# Minibinder design against a cupin domain-containing protein

The target was a cupin domain-containing protein from Actinomycetota.

Target sequence: MHHLNVAACEFEYDDSDPAGYRCGVVRAGALLAAKETAIKLYEIPPGESLCPYHYEYAEEWLFVIEGEVAVRTPDGEQGVRSGALVCFSAGPDGAHKLTNRSAQPSRVILFSSSREPAIAVYPDSDKIGVWPGDDRDSVMLRRSDGDVPYYDGEV

Starting minibinder: GLSEEEKEALIQRQKDYEDEQIEAVQEANENAEKPLFTPKDLEIIIKALKAGFEHYKERVEAAN

The two are predicted to dock like this:
């Protein structure tokens, strides 16, 4: 049996992450040979956010191991603390951004399907991400202007 | 390795999941007051999914 103690992890930081999104990560699902689900542990330093505001077309769960995190959703922003469990639904209602607005590191678990294809939408930056199962076919595209009225741009 | 029956099951399971994702995106568009995806966005998404599925099939067919 392989196991990981979520209370005593060594988080890895990637110096190439931009300021504001620099978090430590443990890819627990991969370490424990999970095949259909992904579990990632994150350490979110004060002032950092985990990911840009986004939603996917799969459910994602948040569990707060330690500390507190501000959770922005379509309903607004709400702080949650150690022991909190949150489910982000598939689709726009599940949009979220996690930010540590406290003075201490926070540590969380994100749990989701690791299944591809995966689609994500980033409403703040008008981007759509598609991970179809092979990196060669992955796209990150800037959303187009959408459907426009017939005479849009005409004089 | 995997039998031909097991390979076929894996491929079908992946296709079914791809169809579920496409349906979810289309239903969200249908139910929203403002379209979440333009027809052009959907075309790009579907093209990427189709290519990714073909590469998945290749990997399954090559498995022992």
């Amino acid at each position: 049996m392989h196991h990981l103690n979520v209370a005593a992890c060594e988080f890895e930081y990637d110096d190439s992450d931009p300021a504001g999104y620099r978090c430590g990560v443990v890819r627990a699902g991969a370490l424990l040979a999970a095949k259909e689900t992904a579990i990632k542990l994150y350490e979110i330093p004060p002032g950092e956010s985990l990911c840009p505001y986004h939603y996917e077309y799969a459910e994602e769960w948040l569990f707060v191991i330690e500390g507190e995190v501000a959770v922005r959703t379509p309903d607004g922003e709400q702080g949650v603390r150690s022991g909190a469990l949150v489910c982000f639904s598939a689709g726009p209602d599940g949009a979220h951004k996690l930010t540590n607005r406290s003075a201490q590191p926070s540590r969380v678990i994100l749990f989701s399907s690791s299944r591809e294809p995966a689609i994500a939408v980033y409403p703040d930056s008008d981007k759509i991400g598609v991970w179809p199962g092979d990196d060669r076919d992955s796209v990150m595209l800037r959303r187009s202007d959408g459907d426009v009225p017939y005479y849009d741009g005409e004089v | 390795g995997l039998s031909e029956e097991e390979k076929e099951a894996l491929i079908q399971r992946q296709k079914d999941y791809e169809d579920e994702q496409i349906e979810a995106v289309q239903e969200a568009n249908e139910n929203a007051e403002k379209p979440l995806f333009t027809p052009k966005d959907l075309e790009i998404i579907i093209k990427a999914l189709k290519a990714g599925f073909e590469h998945y099939k290749e990997r399954v067919e090559a498995a022992n």

Every structure and binding effect described here was predicted by computation, not measured.

1. R13K changed the first helix of the starting binder, which had no reliable pose and so no contacts to assign to R13. The mutation was predicted to leave binding about the same. This swap of one positive side chain for another gave no reliable pose either, and the starting design remained the template, the best design so far.

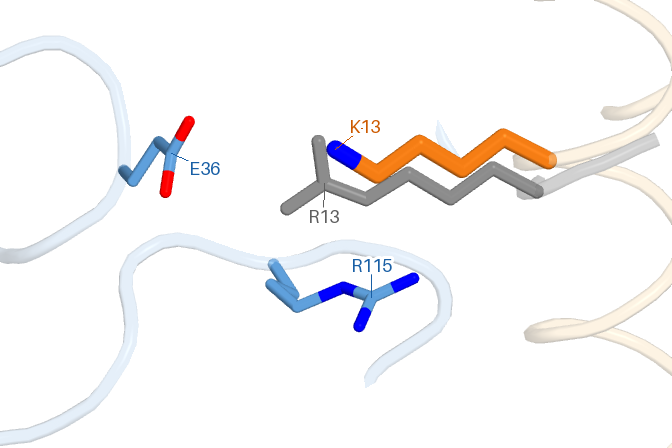
R13K beside target E36 and R115, with the old side chain in gray, the new one in orange and target residues in blue. Dashes in these pictures mark polar contacts in a single prediction; the text follows the consensus of the predictions, so the two can differ.

2. D41E lengthened an acidic side chain in the binder's second helix, where D41 had no assignable contacts. It was predicted to boost binding and became the template. The binder now docked convincingly, with E41 lying against target I128 and R143 and forming a salt bridge to the latter. The extra methylene probably brought the carboxylate within reach of the arginine.

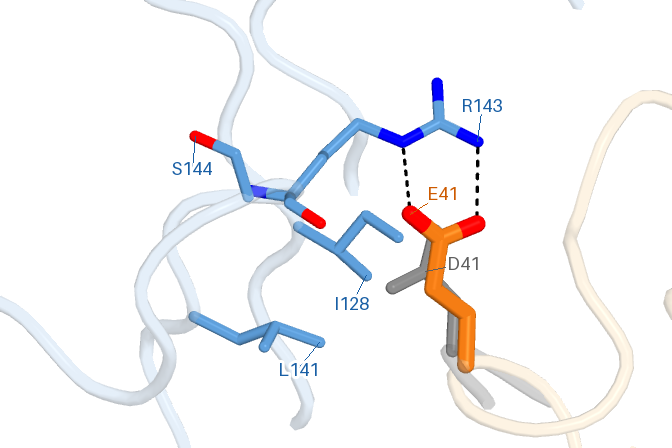
D41E with target I128, L141, R143 and S144.

3. R59Y replaced a second-helix arginine that hydrogen-bonded to the backbone of target G133 and paired with D134, while sitting near the like-charged R136. Predicted binding was sharply diminished, and the template was kept. The variant had no dependable pose. Tyrosine cannot form the salt bridge, which may have mattered more than any relief of repulsion.

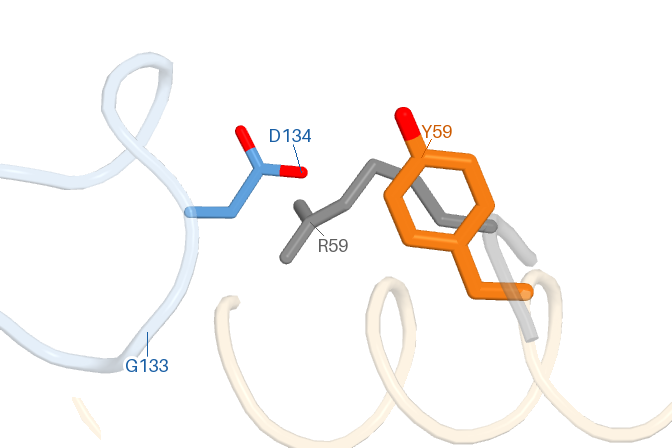
R59Y with target G133 and D134.

4. F37H altered the loop between the binder's helices, where F37 rested on target Y57, V121 and I128. A large boost in binding was predicted, making this the template. H37 hydrogen-bonded to target Y57, and binder A24 came to rest on the same tyrosine. A smaller ring with a directional polar contact apparently seated the loop better than a purely hydrophobic one.

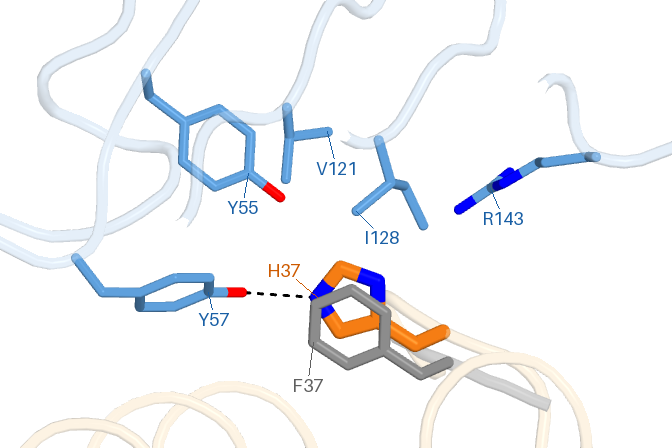
F37H with target Y55, Y57, V121, I128 and R143.

5. A28M, E41Q and H55R were made together. A28, in the binder's first helix, touched target Y57; E41 paired with target R143; and H55, in the second helix, lay against target D134 and R136 and hydrogen-bonded to D137. The variant was predicted to diminish binding greatly and was dropped. M28 reached on to target A90 and G91, and R55 formed a salt bridge with D137, though close to R136. Neutral Q41 lost the salt bridge to R143, and binder E20 and Q21 lost their bonds to target R115 and Y57. The missing charge at 41 was a plausible cause, but it was not tested alone.

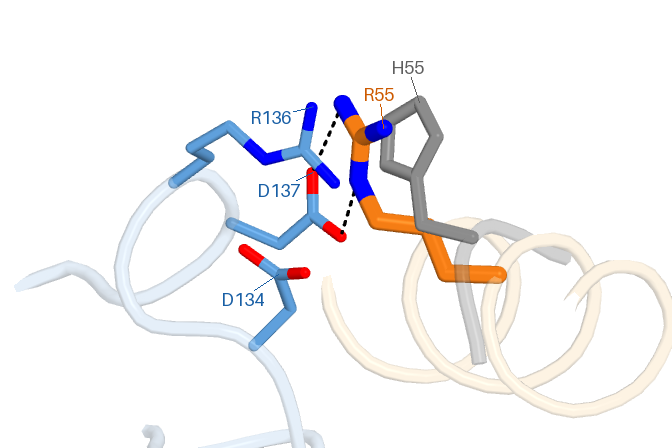
H55R with target D134, R136 and D137.

6. A24F put a large ring where the binder's first helix met target Y57. This was predicted to diminish binding, so the template stayed. F24 touched target Y57 and A90, but binder A28 came off Y57, V25 came off target I119, and E20 lost its salt bridge to target R115. The ring may have nudged the helix out of place.

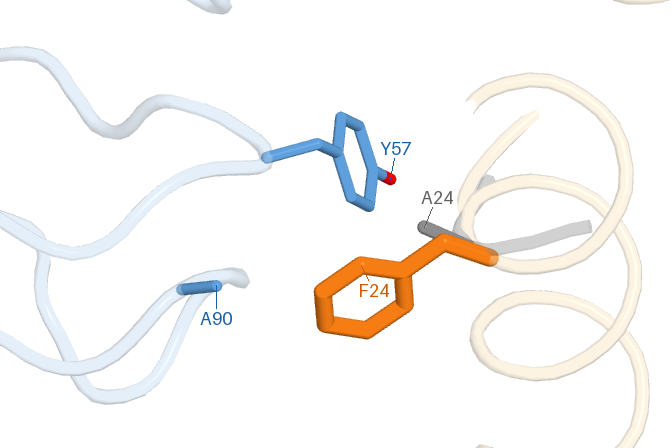
A24F with target Y57 and A90.

7. I45Y changed a second-helix residue that sat on the target's hydrophobic strand residues I119, I128 and V130. The mutation was predicted to diminish binding severely and was discarded. No credible pose remained, suggesting that this patch could not accommodate a bulky ring with a polar tip.

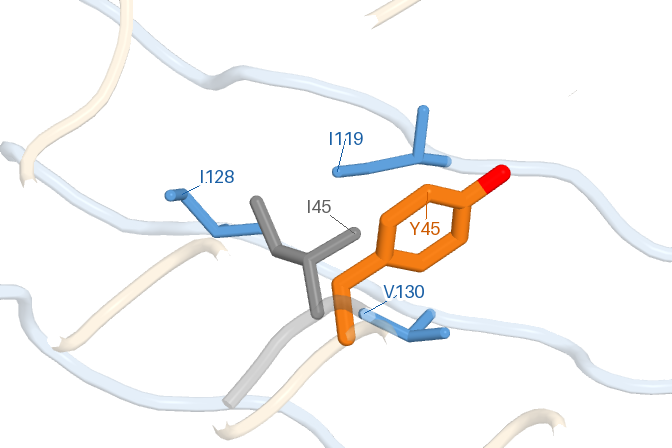
I45Y with target I119, I128 and V130.

8. L36M, A51K and G52N were combined. In the binder's loop, L36 touched target P92 and made a backbone hydrogen bond to R143. In its second helix, A51 lay against target D137, and the backbone of G52 hydrogen-bonded to it. Binding was predicted to be greatly diminished, and none was kept. The complex could no longer be placed reliably. Larger side chains at 51 and 52 may have crowded the close approach to D137, though the three effects could not be separated.

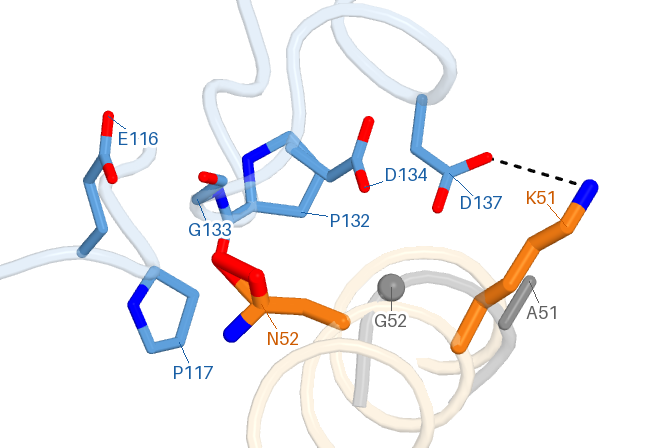
G52N and A51K with target E116, P117, P132, G133, D134 and D137.

9. A48V and H55F both changed the binder's second helix, where A48 touched target V130 and H55 hydrogen-bonded to target D137. The pair was predicted to diminish binding steeply, leaving the template in place. No trustworthy pose emerged. Valine adds branched bulk at a close contact and phenylalanine cannot make the hydrogen bond, so either could have been responsible.

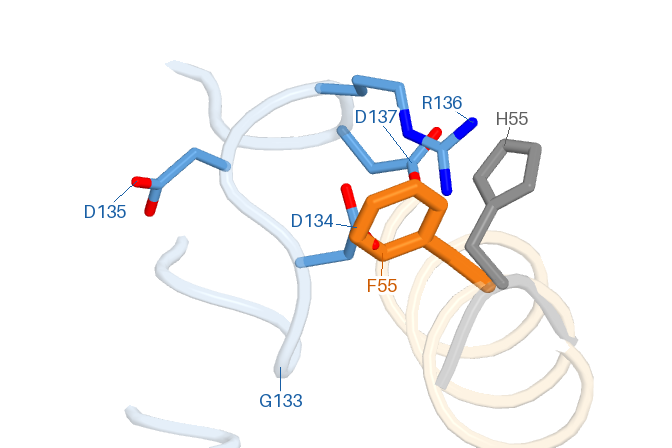
H55F, with the variant laid onto the earlier design's pose, beside target G133, D134, D135, R136 and D137.

10. A24L and H55R replaced the binder's alanine on target Y57 and its histidine bonded to target D137. Together they were predicted to diminish binding and were not adopted. L24 only grazed Y57, while R55 paired with D137 but sat near target R136. Binder V25 and I45 lost contact with target I119, which binder L49 now touched, and E20 lost its salt bridge to target R115. This shift in packing may have outweighed the new ion pair.

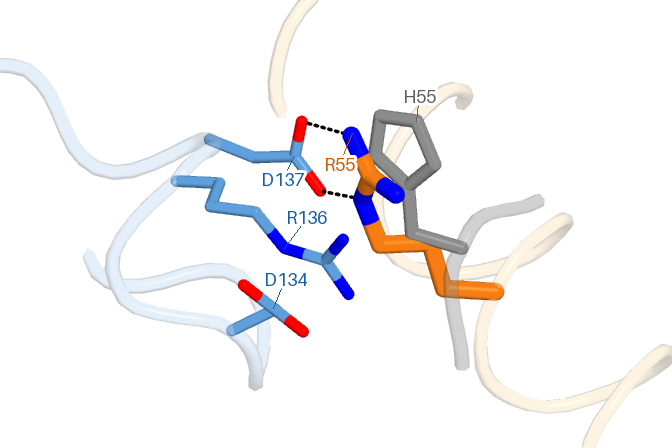
H55R with target D134, R136 and D137.

11. A24R, H37F and A51I changed the binder's alanines on target Y57 and D137 and the loop histidine bonded to Y57. The prediction was for greatly diminished binding, and the template was retained. The variant lacked a reliable pose. Reversing the mutation of variant 4 probably contributed, although the added bulk at 24 and 51 may have too.

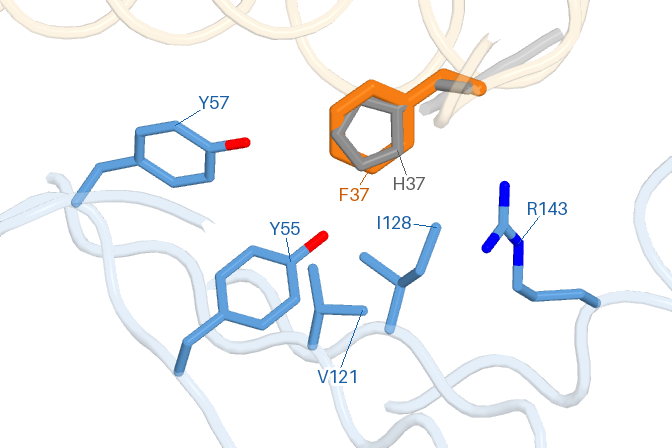
H37F with target Y55, Y57, V121, I128 and R143.

12. A28L and E41D enlarged a binder residue on target Y57 and shortened the one paired with target R143. This variant was predicted to diminish binding markedly and was set aside. L28 still touched Y57, and D41 lay against target I128, L141 and R143 without forming a salt bridge. Binder E20, Q21 and A24 also lost contacts. As in variant 2, aspartate seemed too short, though A28L may have shared the blame.

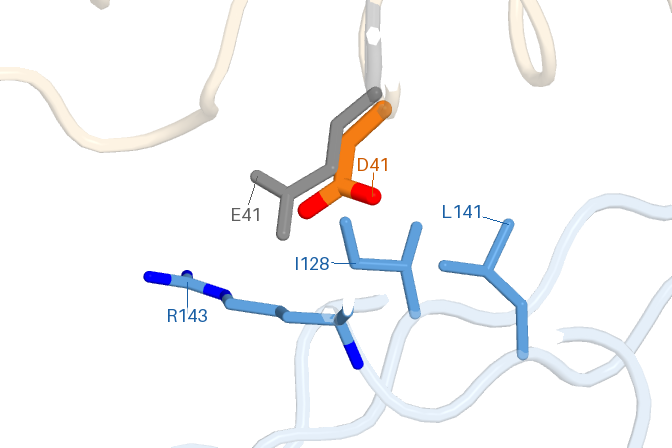
E41D with target I128, L141 and R143.

13. Y17K, A51M and F53L spanned both binder helices. Y17 rested on target R115 and P117, A51 touched D137, and F53 just brushed P132. Predicted binding was heavily diminished, so the template stood. There was no convincing pose. One possible reason was that lysine removed an aromatic contact and placed a positive charge beside R115, but the other mutations could also have contributed.

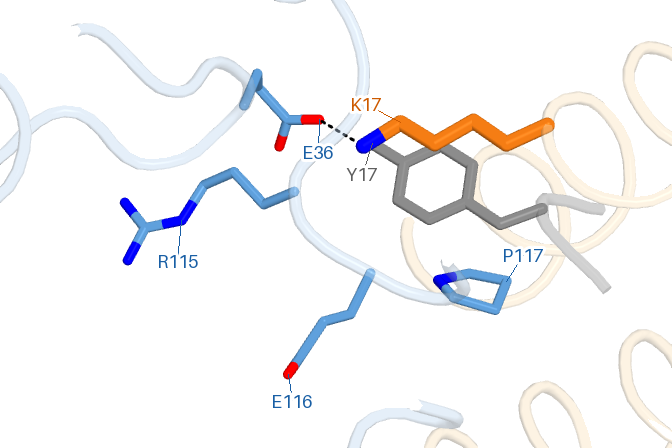
Y17K with target E36, R115, E116 and P117.

14. E41N put a short, neutral amide in place of the binder glutamate that touched target I128 and paired with R143. It was predicted to diminish binding and was not kept. N41 touched only I128, and binder L36 lost its backbone bond to R143. A new salt bridge from binder K40 to target D145 evidently did not compensate. Taken with the earlier variants, this suggested that position 41 needed both length and negative charge.

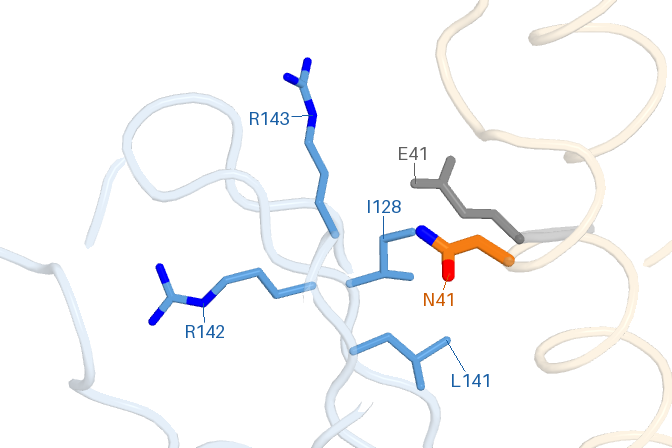
E41N with target I128, L141, R142 and R143.

15. E20L, A28K and A48L replaced the binder's first-helix glutamate paired with target R115 and its alanines on target Y57 and V130. The combination was predicted to diminish binding drastically and was abandoned. No dependable pose was found. As in variant 9, a larger residue at 48 may have crowded V130, but the lost acid and added lysine were also candidates.

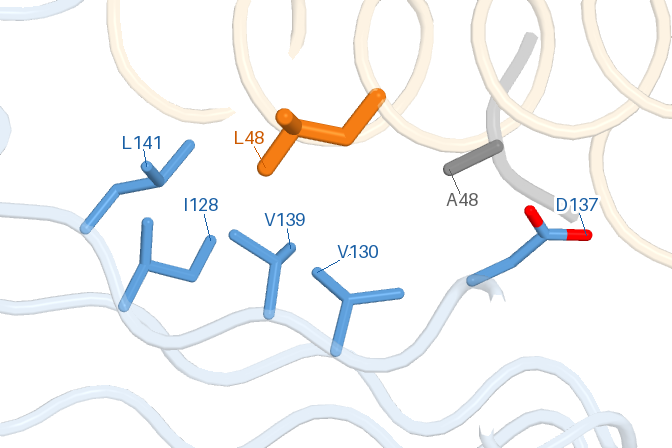
A48L with target I128, V130, D137, V139 and L141.

16. A24L, L49V and H55R were made together. Binder A24 touched target Y57, L49 in the second helix covered target P117, V130 and P132, and H55 bonded to target D137. The set was predicted to boost binding and became the template. L24 again grazed Y57 and R55 paired with D137, while V49 touched only P117, now joined by binder E18. Since variant 10 differed only by lacking L49V, that mutation made the difference in this background. The smaller side chain may have let the helices settle, though the contacts alone did not explain the gain.

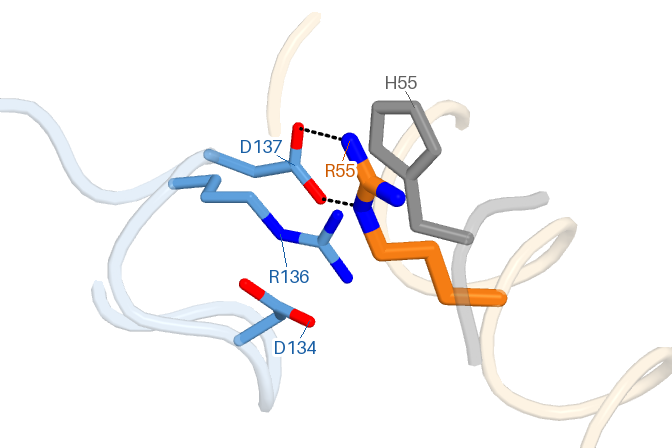
H55R with target D134, R136 and D137.

17. R13D and A28M both changed the binder's first helix. R13 paired with target E36 but lay near the like-charged R115, and A28 touched target Y57. A boost in binding was predicted, and both were kept. D13 formed a salt bridge with R115, M28 extended across Y57 to target A90 and G91, and binder H37 now also packed against Y57. Turning repulsion into attraction and covering more surface could each have helped; neither was tested alone.

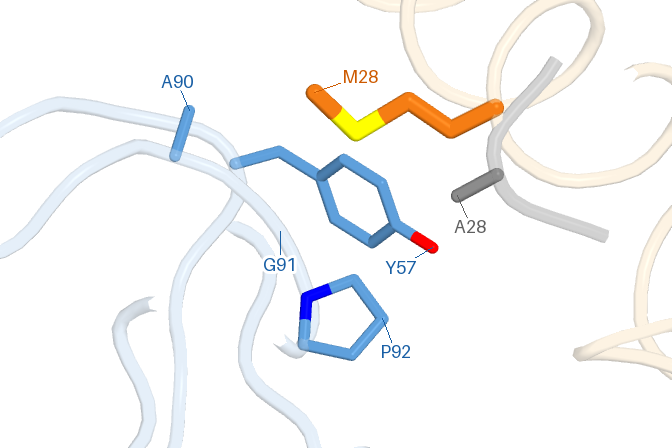
A28M with target Y57, A90, G91 and P92.

Variant 17 was the best design overall, predicted to bind far better than the start. It carried R13D, A24L, A28M, F37H, D41E, L49V and H55R.

Final sequence: GLSEEEKEALIQDQKDYEDEQIELVQEMNENAEKPLHTPKELEIIIKAVKAGFERYKERVEAAN

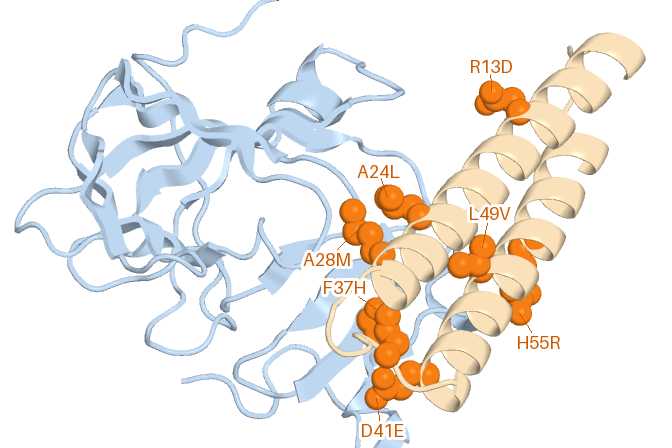
The final complex, with the target in pale blue, the binder in pale orange and side chains that differ from the start as orange spheres.

The predictions favored a binder that met the target's charged residues with opposite charges. The clearest case was glutamate at binder 41 for target R143. The final design also set D13 against target R115 and R55 against target D137, though these arrived with other mutations. Around target Y57, the predictions favored a hydrogen-bonding histidine at binder 37, and the best design surrounded the ring with binder Q21, L24, V25 and M28. Binder Y17 covered target R115 to P117, and L36 touched target P92.

On the target's hydrophobic strands and nearby P117, the predictions favored modest aliphatic side chains: binder I44, I45, A48 and V49. They argued against aromatic rings at binder 24 and 45, phenylalanine at 37, tyrosine at 59, and shorter or neutral residues at 41. Enlarging 48, 51 or 52 also appeared only in variants with much weaker predicted binding, although always alongside other mutations.